The target is the nickel-type superoxide dismutase maturation protease from Actinomycetota, or possibly one domain of it: MAVAIEGASMEPTYRDGDWLIVARGGSHKPDDCVVIERQERPGIYLIKRLIRIDGAKYWVEGDNKTASTDSRQWGALERNEIIGKVLFRYKKAR

The starting design is a 93-residue minibinder: SSALREALRAALELASARGADVFVRFLGARPSVPLPLDGPPSDAQVEAALRFVREQARADPSRRVIVLEVRRRDTGERHEFWLLGPFSDEDLQ

This is the structural model for those sequences.
Amino acid sequence: MAVAIEGASMEPTYRDGDWLIVARGGSHKPDDCVVIERQERPGIYLIKRLIRIDGAKYWVEGDNKTASTDSRQWGALERNEIIGKVLFRYKKAR
Amino acid sequence: SSALREALRAALELASARGADVFVRFLGARPSVPLPLDGPPSDAQVEAALRFVREQARADPSRRVIVLEVRRRDTGERHEFWLLGPFSDEDLQ
Repeated sequence: MAVAIEGASMEPTYRDGDWLIVARGGSHKPDDCVVIERQERPGIYLIKRLIRIDGAKYWVEGDNKTASTDSRQWGALERNEIIGKVLFRYKKAR
Repeated sequence: SSALREALRAALELASARGADVFVRFLGARPSVPLPLDGPPSDAQVEAALRFVREQARADPSRRVIVLEVRRRDTGERHEFWLLGPFSDEDLQ
């Protein structure tokens, strides 16, 4: 089981090695940083930004566009692939 | 280490606003420690959570995500918070 910021994908907002607190569940809105679990990769949790919600579809992208694999490659996610919301960073990596 | 202690304190403070029964565990693991809260956690409660986390991490090094399961006493509502971090061996000793 892995929960991580993949490399530089969320820079400059979050860096690999940051300590984060996440609230599981709840309602989500655009600009939330969300924890996702794609149906294609169970047990792999990633952090992305929710860009927009179109009906039941959730479009997510990393803040560092060139360093992120996200909905631009995968398409929008289903609601059940959004696990929770980052509340805040407790400790910076550096 | 003080970083993990303070992260646990912050998460428990987040959980504590209206009186709650909190259970600390690792994601995917059954053992938990109960921490009934009526307000901000006491130092003893933070230390109990830290001791528990360290014991469980030593028992199974694959344990990486700390989970706070929260049950509000006034409403019965349940919430779950995850504490993420690259917890070093020093943090977990």

The site is mostly β-strand. The binder's fourth strand pairs with the target's through backbone hydrogen bonds to target L20, V22 and R24, while its first helix lies over target W19, I21 and Y90. All structures and binding changes here are computed predictions, not measurements. Each variant is compared with the parent, the best design so far, and every swap is in the binder.

Problem: A7 sits against target W19 and Y90, while A11 grazes target I21 and L83 rests on it. Does A7V+A11M+L83Y change the binder's hold?

Solution: Yes, it is predicted to hold far less well. M11 reaches target I21, but Y83 turns to W19 and V7 loses Y90. The added bulk may crowd the helix.

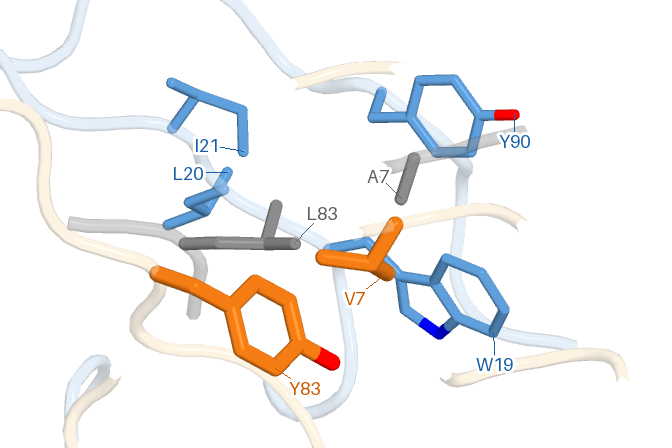
L83Y and A7V near target W19, I21 and Y90, with old side chains gray, new ones orange and target residues blue. Dashes in these pictures mark polar contacts in a single prediction; the text follows the consensus of the predictions, so the two can differ.

Problem: A3 touches target W19 and K91, L27 touches target M1, and W82 lies among target V3, R24, Y45 and I83. Might A3S+L27A+W82E bind more poorly?

Solution: Yes, far poorer binding is expected, and no reliable complex emerges. Glutamate probably cannot replace a broad ring in that largely greasy patch, though all three swaps could contribute.

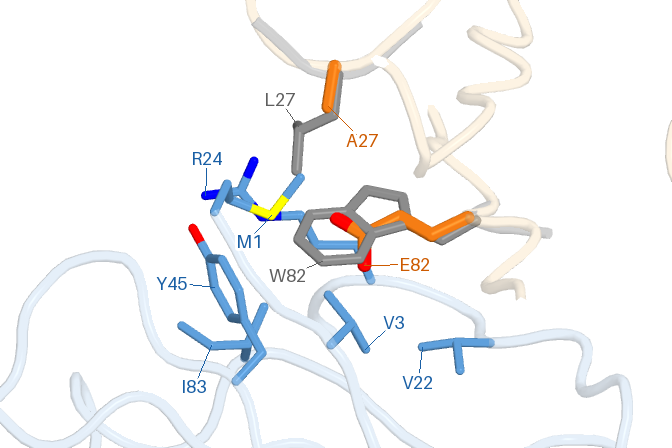
W82E and L27A, laid onto the parent's pose, near target M1, R24, Y45 and I83.

Problem: Next to W82, F81 contacts target A23 and L87. How does binding shift with F81V+W82I?

Solution: Predicted binding falls sharply, with no dependable pose. Both replacements are hydrophobic and suit strands, so the missing ingredient may be aromatic size.

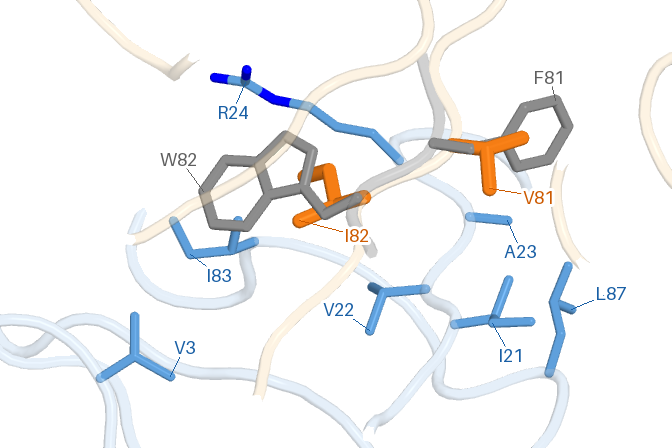
W82I and F81V near target A23, R24, I83 and L87.

Problem: V65, on the third strand, brushes target V3, and L84 contacts target V3, L20 and V22. Would V65I+L84I leave binding unaffected?

Solution: No, predicted binding rises, and this becomes the parent. The longer I65 settles against target V3. I84 makes fewer side-chain contacts, but keeps the backbone bond to target L20 and gains one to Y90. Its β-branching may steady the strand.

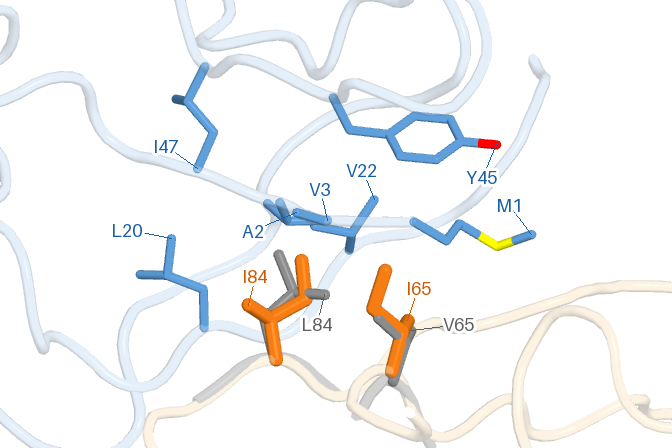
L84I and V65I near target V3, L20 and V22.

Problem: Helix residue L14 skims target I21 and L87, E80 forms a salt bridge with target R24, and I84 pairs with target L20. How does L14K+E80M+I84V rate?

Solution: Most likely very harmful, as the model cannot place it reliably. Methionine cannot form the salt bridge, and lysine brings charge near hydrophobic surface; either could matter.

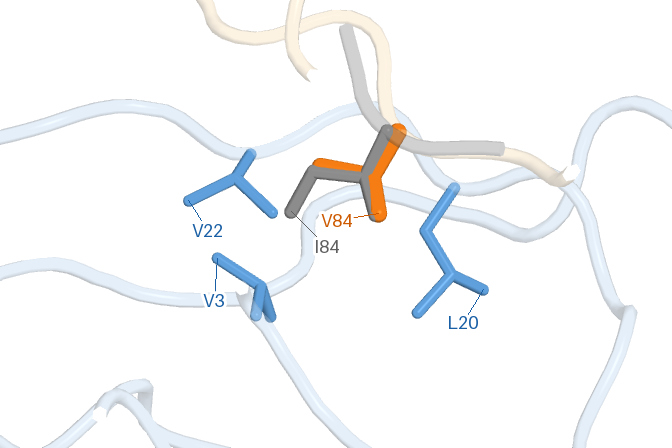
I84V near target V3, L20 and V22.

Problem: A10 has no steady contact in this parent, W82 meets target R24, Y45 and I83, and I84 bonds to target L20 and Y90. Does A10D+W82D+I84L alter the hold?

Solution: Yes, the predicted hold is far weaker and the pose uncertain. Leucine at 84 docks in the starting design, so suspicion falls mainly on the aspartates, which are costly to bury.

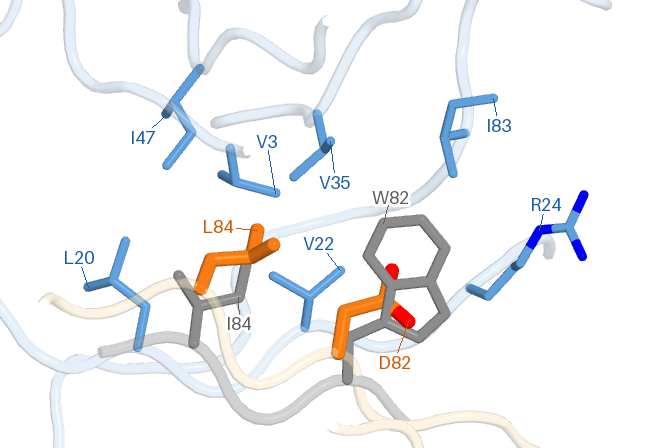
W82D and I84L, laid onto the parent's pose, near target L20, V22, R24 and I83.

Problem: F81 rests on target A23 and L87, and L83 now touches target Y90. Might F81Y+L83Y bind more poorly?

Solution: Yes, it is expected to bind far worse, with no convincing placement. This nonpolar face may offer the hydroxyls neither room nor partners.

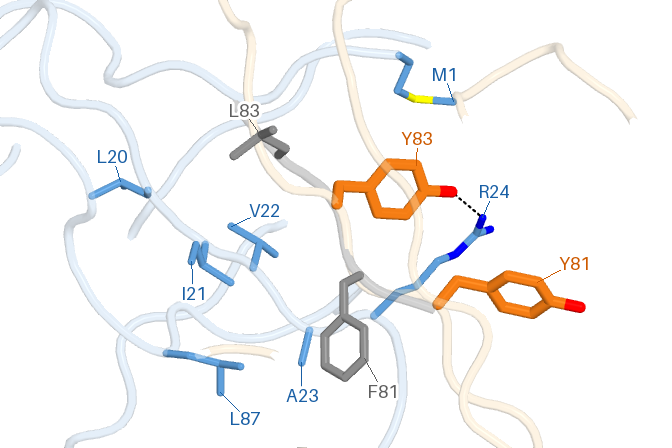
L83Y and F81Y near target I21, A23 and L87.

Problem: Loop residue L27 now touches target Y45, while A57, in the second helix, makes no lasting contact. How does binding shift with L27F+A57G?

Solution: It shifts upward in the prediction, and both swaps carry forward. F27 spans target M1 and Y45, plausibly because a flat ring covers more surface. G57 stays off the target, and its share is unknown.

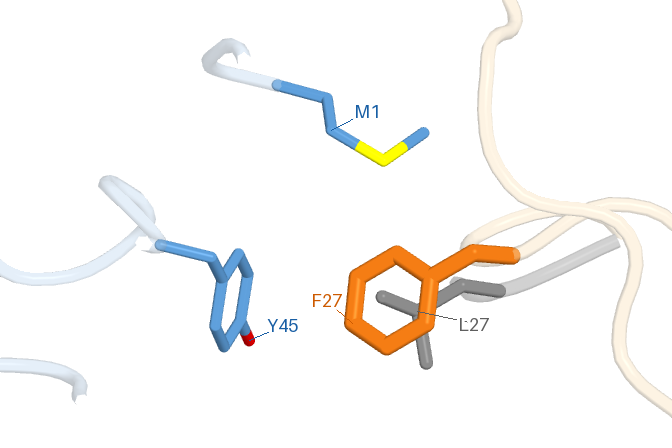
L27F near target M1 and Y45.

Problem: A7 nestles against target W19 and Y90, and F27 covers target M1 and Y45. Would A7L+F27A leave binding unaffected?

Solution: No, predicted binding drops. A27 loses target Y45. L7 gains target I21, but it, E6 and A10 all lose Y90, suggesting a nudged helix.

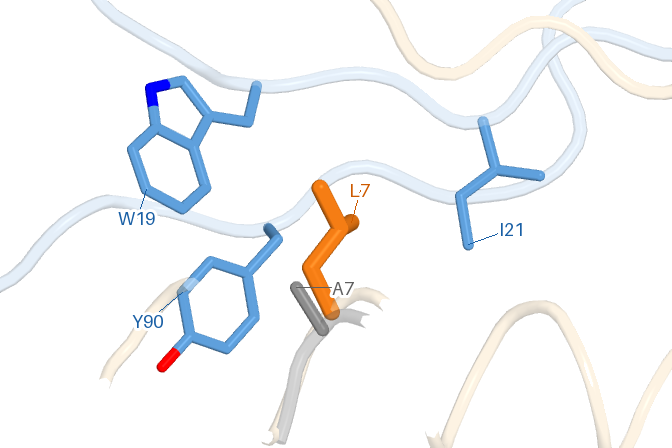
A7L near target W19, I21 and Y90.

Problem: E6 has a backbone hydrogen bond with target Y90, A7 touches W19 and Y90, and loop residue R64 grazes target V3 and D16. How does E6I+A7I+R64Y rate?

Solution: Most likely very harmful. I6, I7 and A10 lose target Y90, and Y64 only skims V3. Valine, leucine and isoleucine at 7 all give up Y90, hinting that alanine lets the helix sit close.

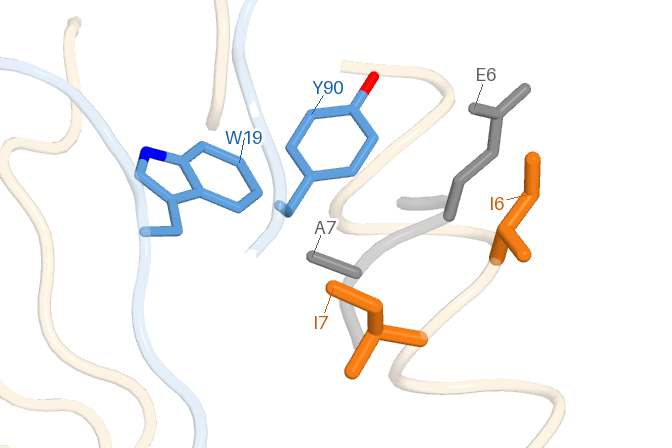
A7I and E6I near target W19 and Y90.

Problem: R72 and D74 have no steady target contacts, while loop residue P86 touches target G17 and bonds to W19 through the backbone. Does R72N+D74G+P86H change the hold?

Solution: Yes, it is predicted to hold better and becomes the parent. H86 keeps those contacts and adds a hydrogen bond to target D16, which proline's side chain cannot make. That may explain the gain, although E6 loses its bond to target Y90 and the other swaps could act indirectly.

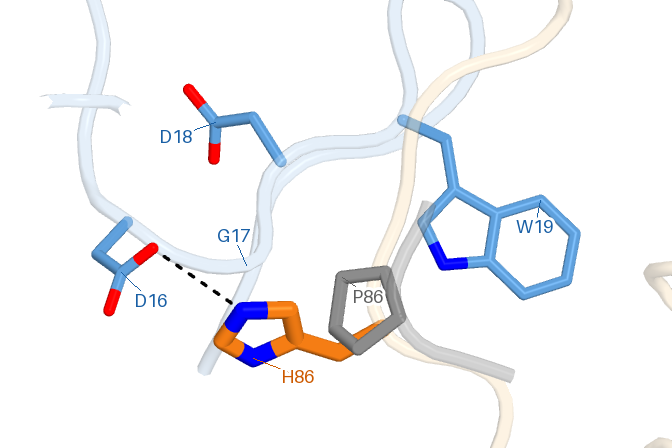
P86H near target D16, G17 and W19.

Problem: F81 contacts target A23 and L87, I84 now leans on target V22, and H86 bonds to target D16. Might F81I+I84V+H86V bind more poorly?

Solution: Yes, poorer binding is expected. I81 loses target A23 and L87, V84 loses V22, and V86 touches D16 without the hydrogen bond. The smaller side chains seem to underfill the site.

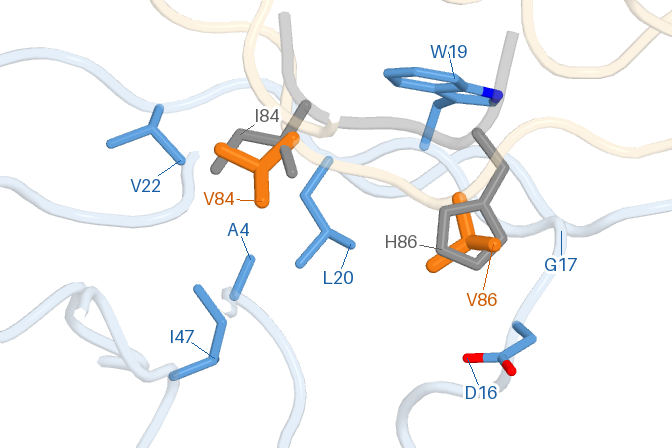
I84V and H86V near target D16, G17, L20 and V22.

Problem: E80 pairs with target R24 through both backbone and charge, and loop residue D91 touches target W19. How does binding shift with E80W+D91W?

Solution: Predicted binding falls steeply. Each tryptophan touches the same partner as before, but the salt bridge is gone and the binder moves. Extra bulk apparently cannot replace the charge pairing.

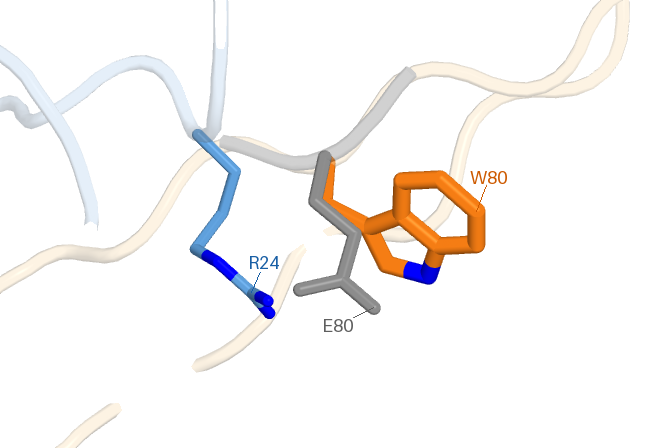
E80W near target R24.

Problem: E80 holds target R24, and L83 is back on target I21. Would E80S+L83V leave binding unaffected?

Solution: No, a large drop is predicted. S80 hardly reaches target R24, and V83 only brushes W19, L20 and I21. Both are probably too short.

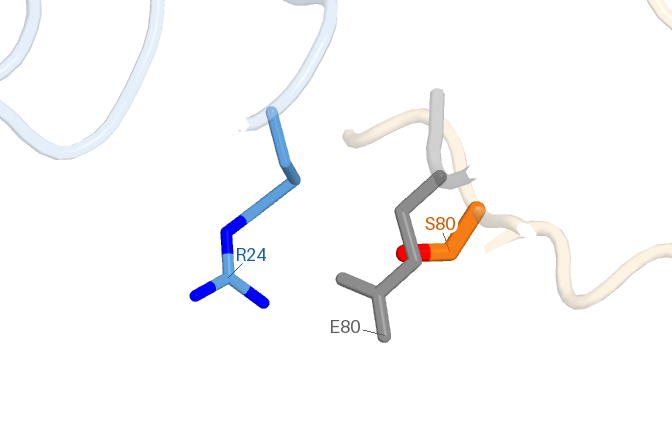
E80S near target R24.

Problem: A11 grazes target I21, L14 now rests on target F88, and E80 bridges to target R24. How does A11E+L14N+E80I rate?

Solution: Most likely very harmful, with no trustworthy pose. The helix's contact face turns polar while target R24 loses its charged partner, and the two effects cannot be separated.

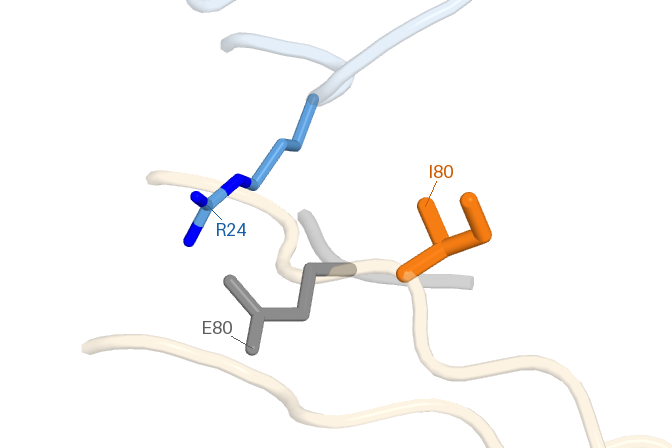
E80I, laid onto the parent's pose, near target R24.

Problem: L83, I84 and loop residue F87 contact target I21, V22 and W19, respectively. Does L83F+I84V+F87L alter the hold?

Solution: Yes, the predicted hold is far weaker, and docking is uncertain. As with tyrosine, a ring at 83 may fit badly, while the other swaps trim hydrophobic surface.

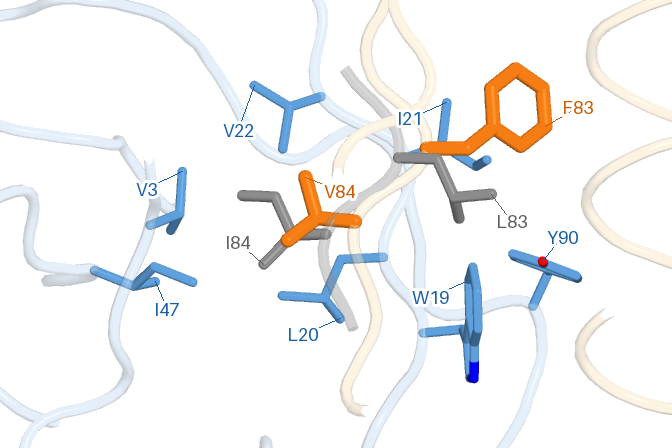
I84V and L83F near target W19, I21 and V22.

Problem: Helix residue L4 lies on target W19, and F81 on target A23 and L87. Might L4Q+F81I bind more poorly?

Solution: Yes, far poorer binding is expected. Q4 still meets target W19, but I81 again loses A23 and L87, and L83 leaves I21. Phenylalanine's shape may help seat the strand, though the polar Q4 could also matter.

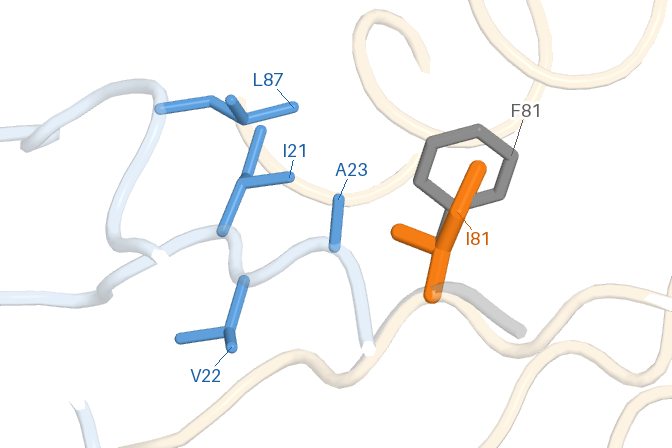
F81I near target I21, A23 and L87.

The best design carries L27F+A57G+V65I+R72N+D74G+L84I+P86H and is predicted to bind far better than the start, with a confidently modelled interface: SSALREALRAALELASARGADVFVRFFGARPSVPLPLDGPPSDAQVEAALRFVREQGRADPSRRIIVLEVRNRGTGERHEFWLIGHFSDEDLQ

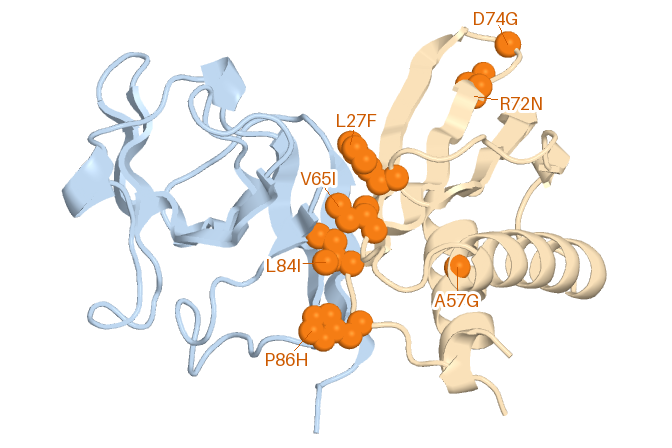
The final complex, with the target pale blue, the binder pale orange and side chains that differ from the start as orange spheres.

Since swaps always come in groups, single-position preferences are inferences. The predictions favor a binder strand paired with target L20, V22 and R24. It carries glutamate at 80 for target R24, phenylalanine at 81 for A23 and L87, tryptophan at 82 for the patch around Y45 and I83, leucine at 83 for I21, and isoleucine at 84 for V22.

Around that strand, they favor phenylalanine at 27 over target M1 and Y45, isoleucine at 65 against V3, and a hydrogen-bonding histidine at 86 beside D16. The first helix does best with alanines at 3, 7 and 10 and leucines at 4 and 14, covering target W19, F88 and Y90.

The changes to avoid, by these predictions, are removing the charge at 80, replacing the rings at 81 and 82, putting a ring or valine at 83, shortening 84, enlarging 7, and making the helix's contact face polar.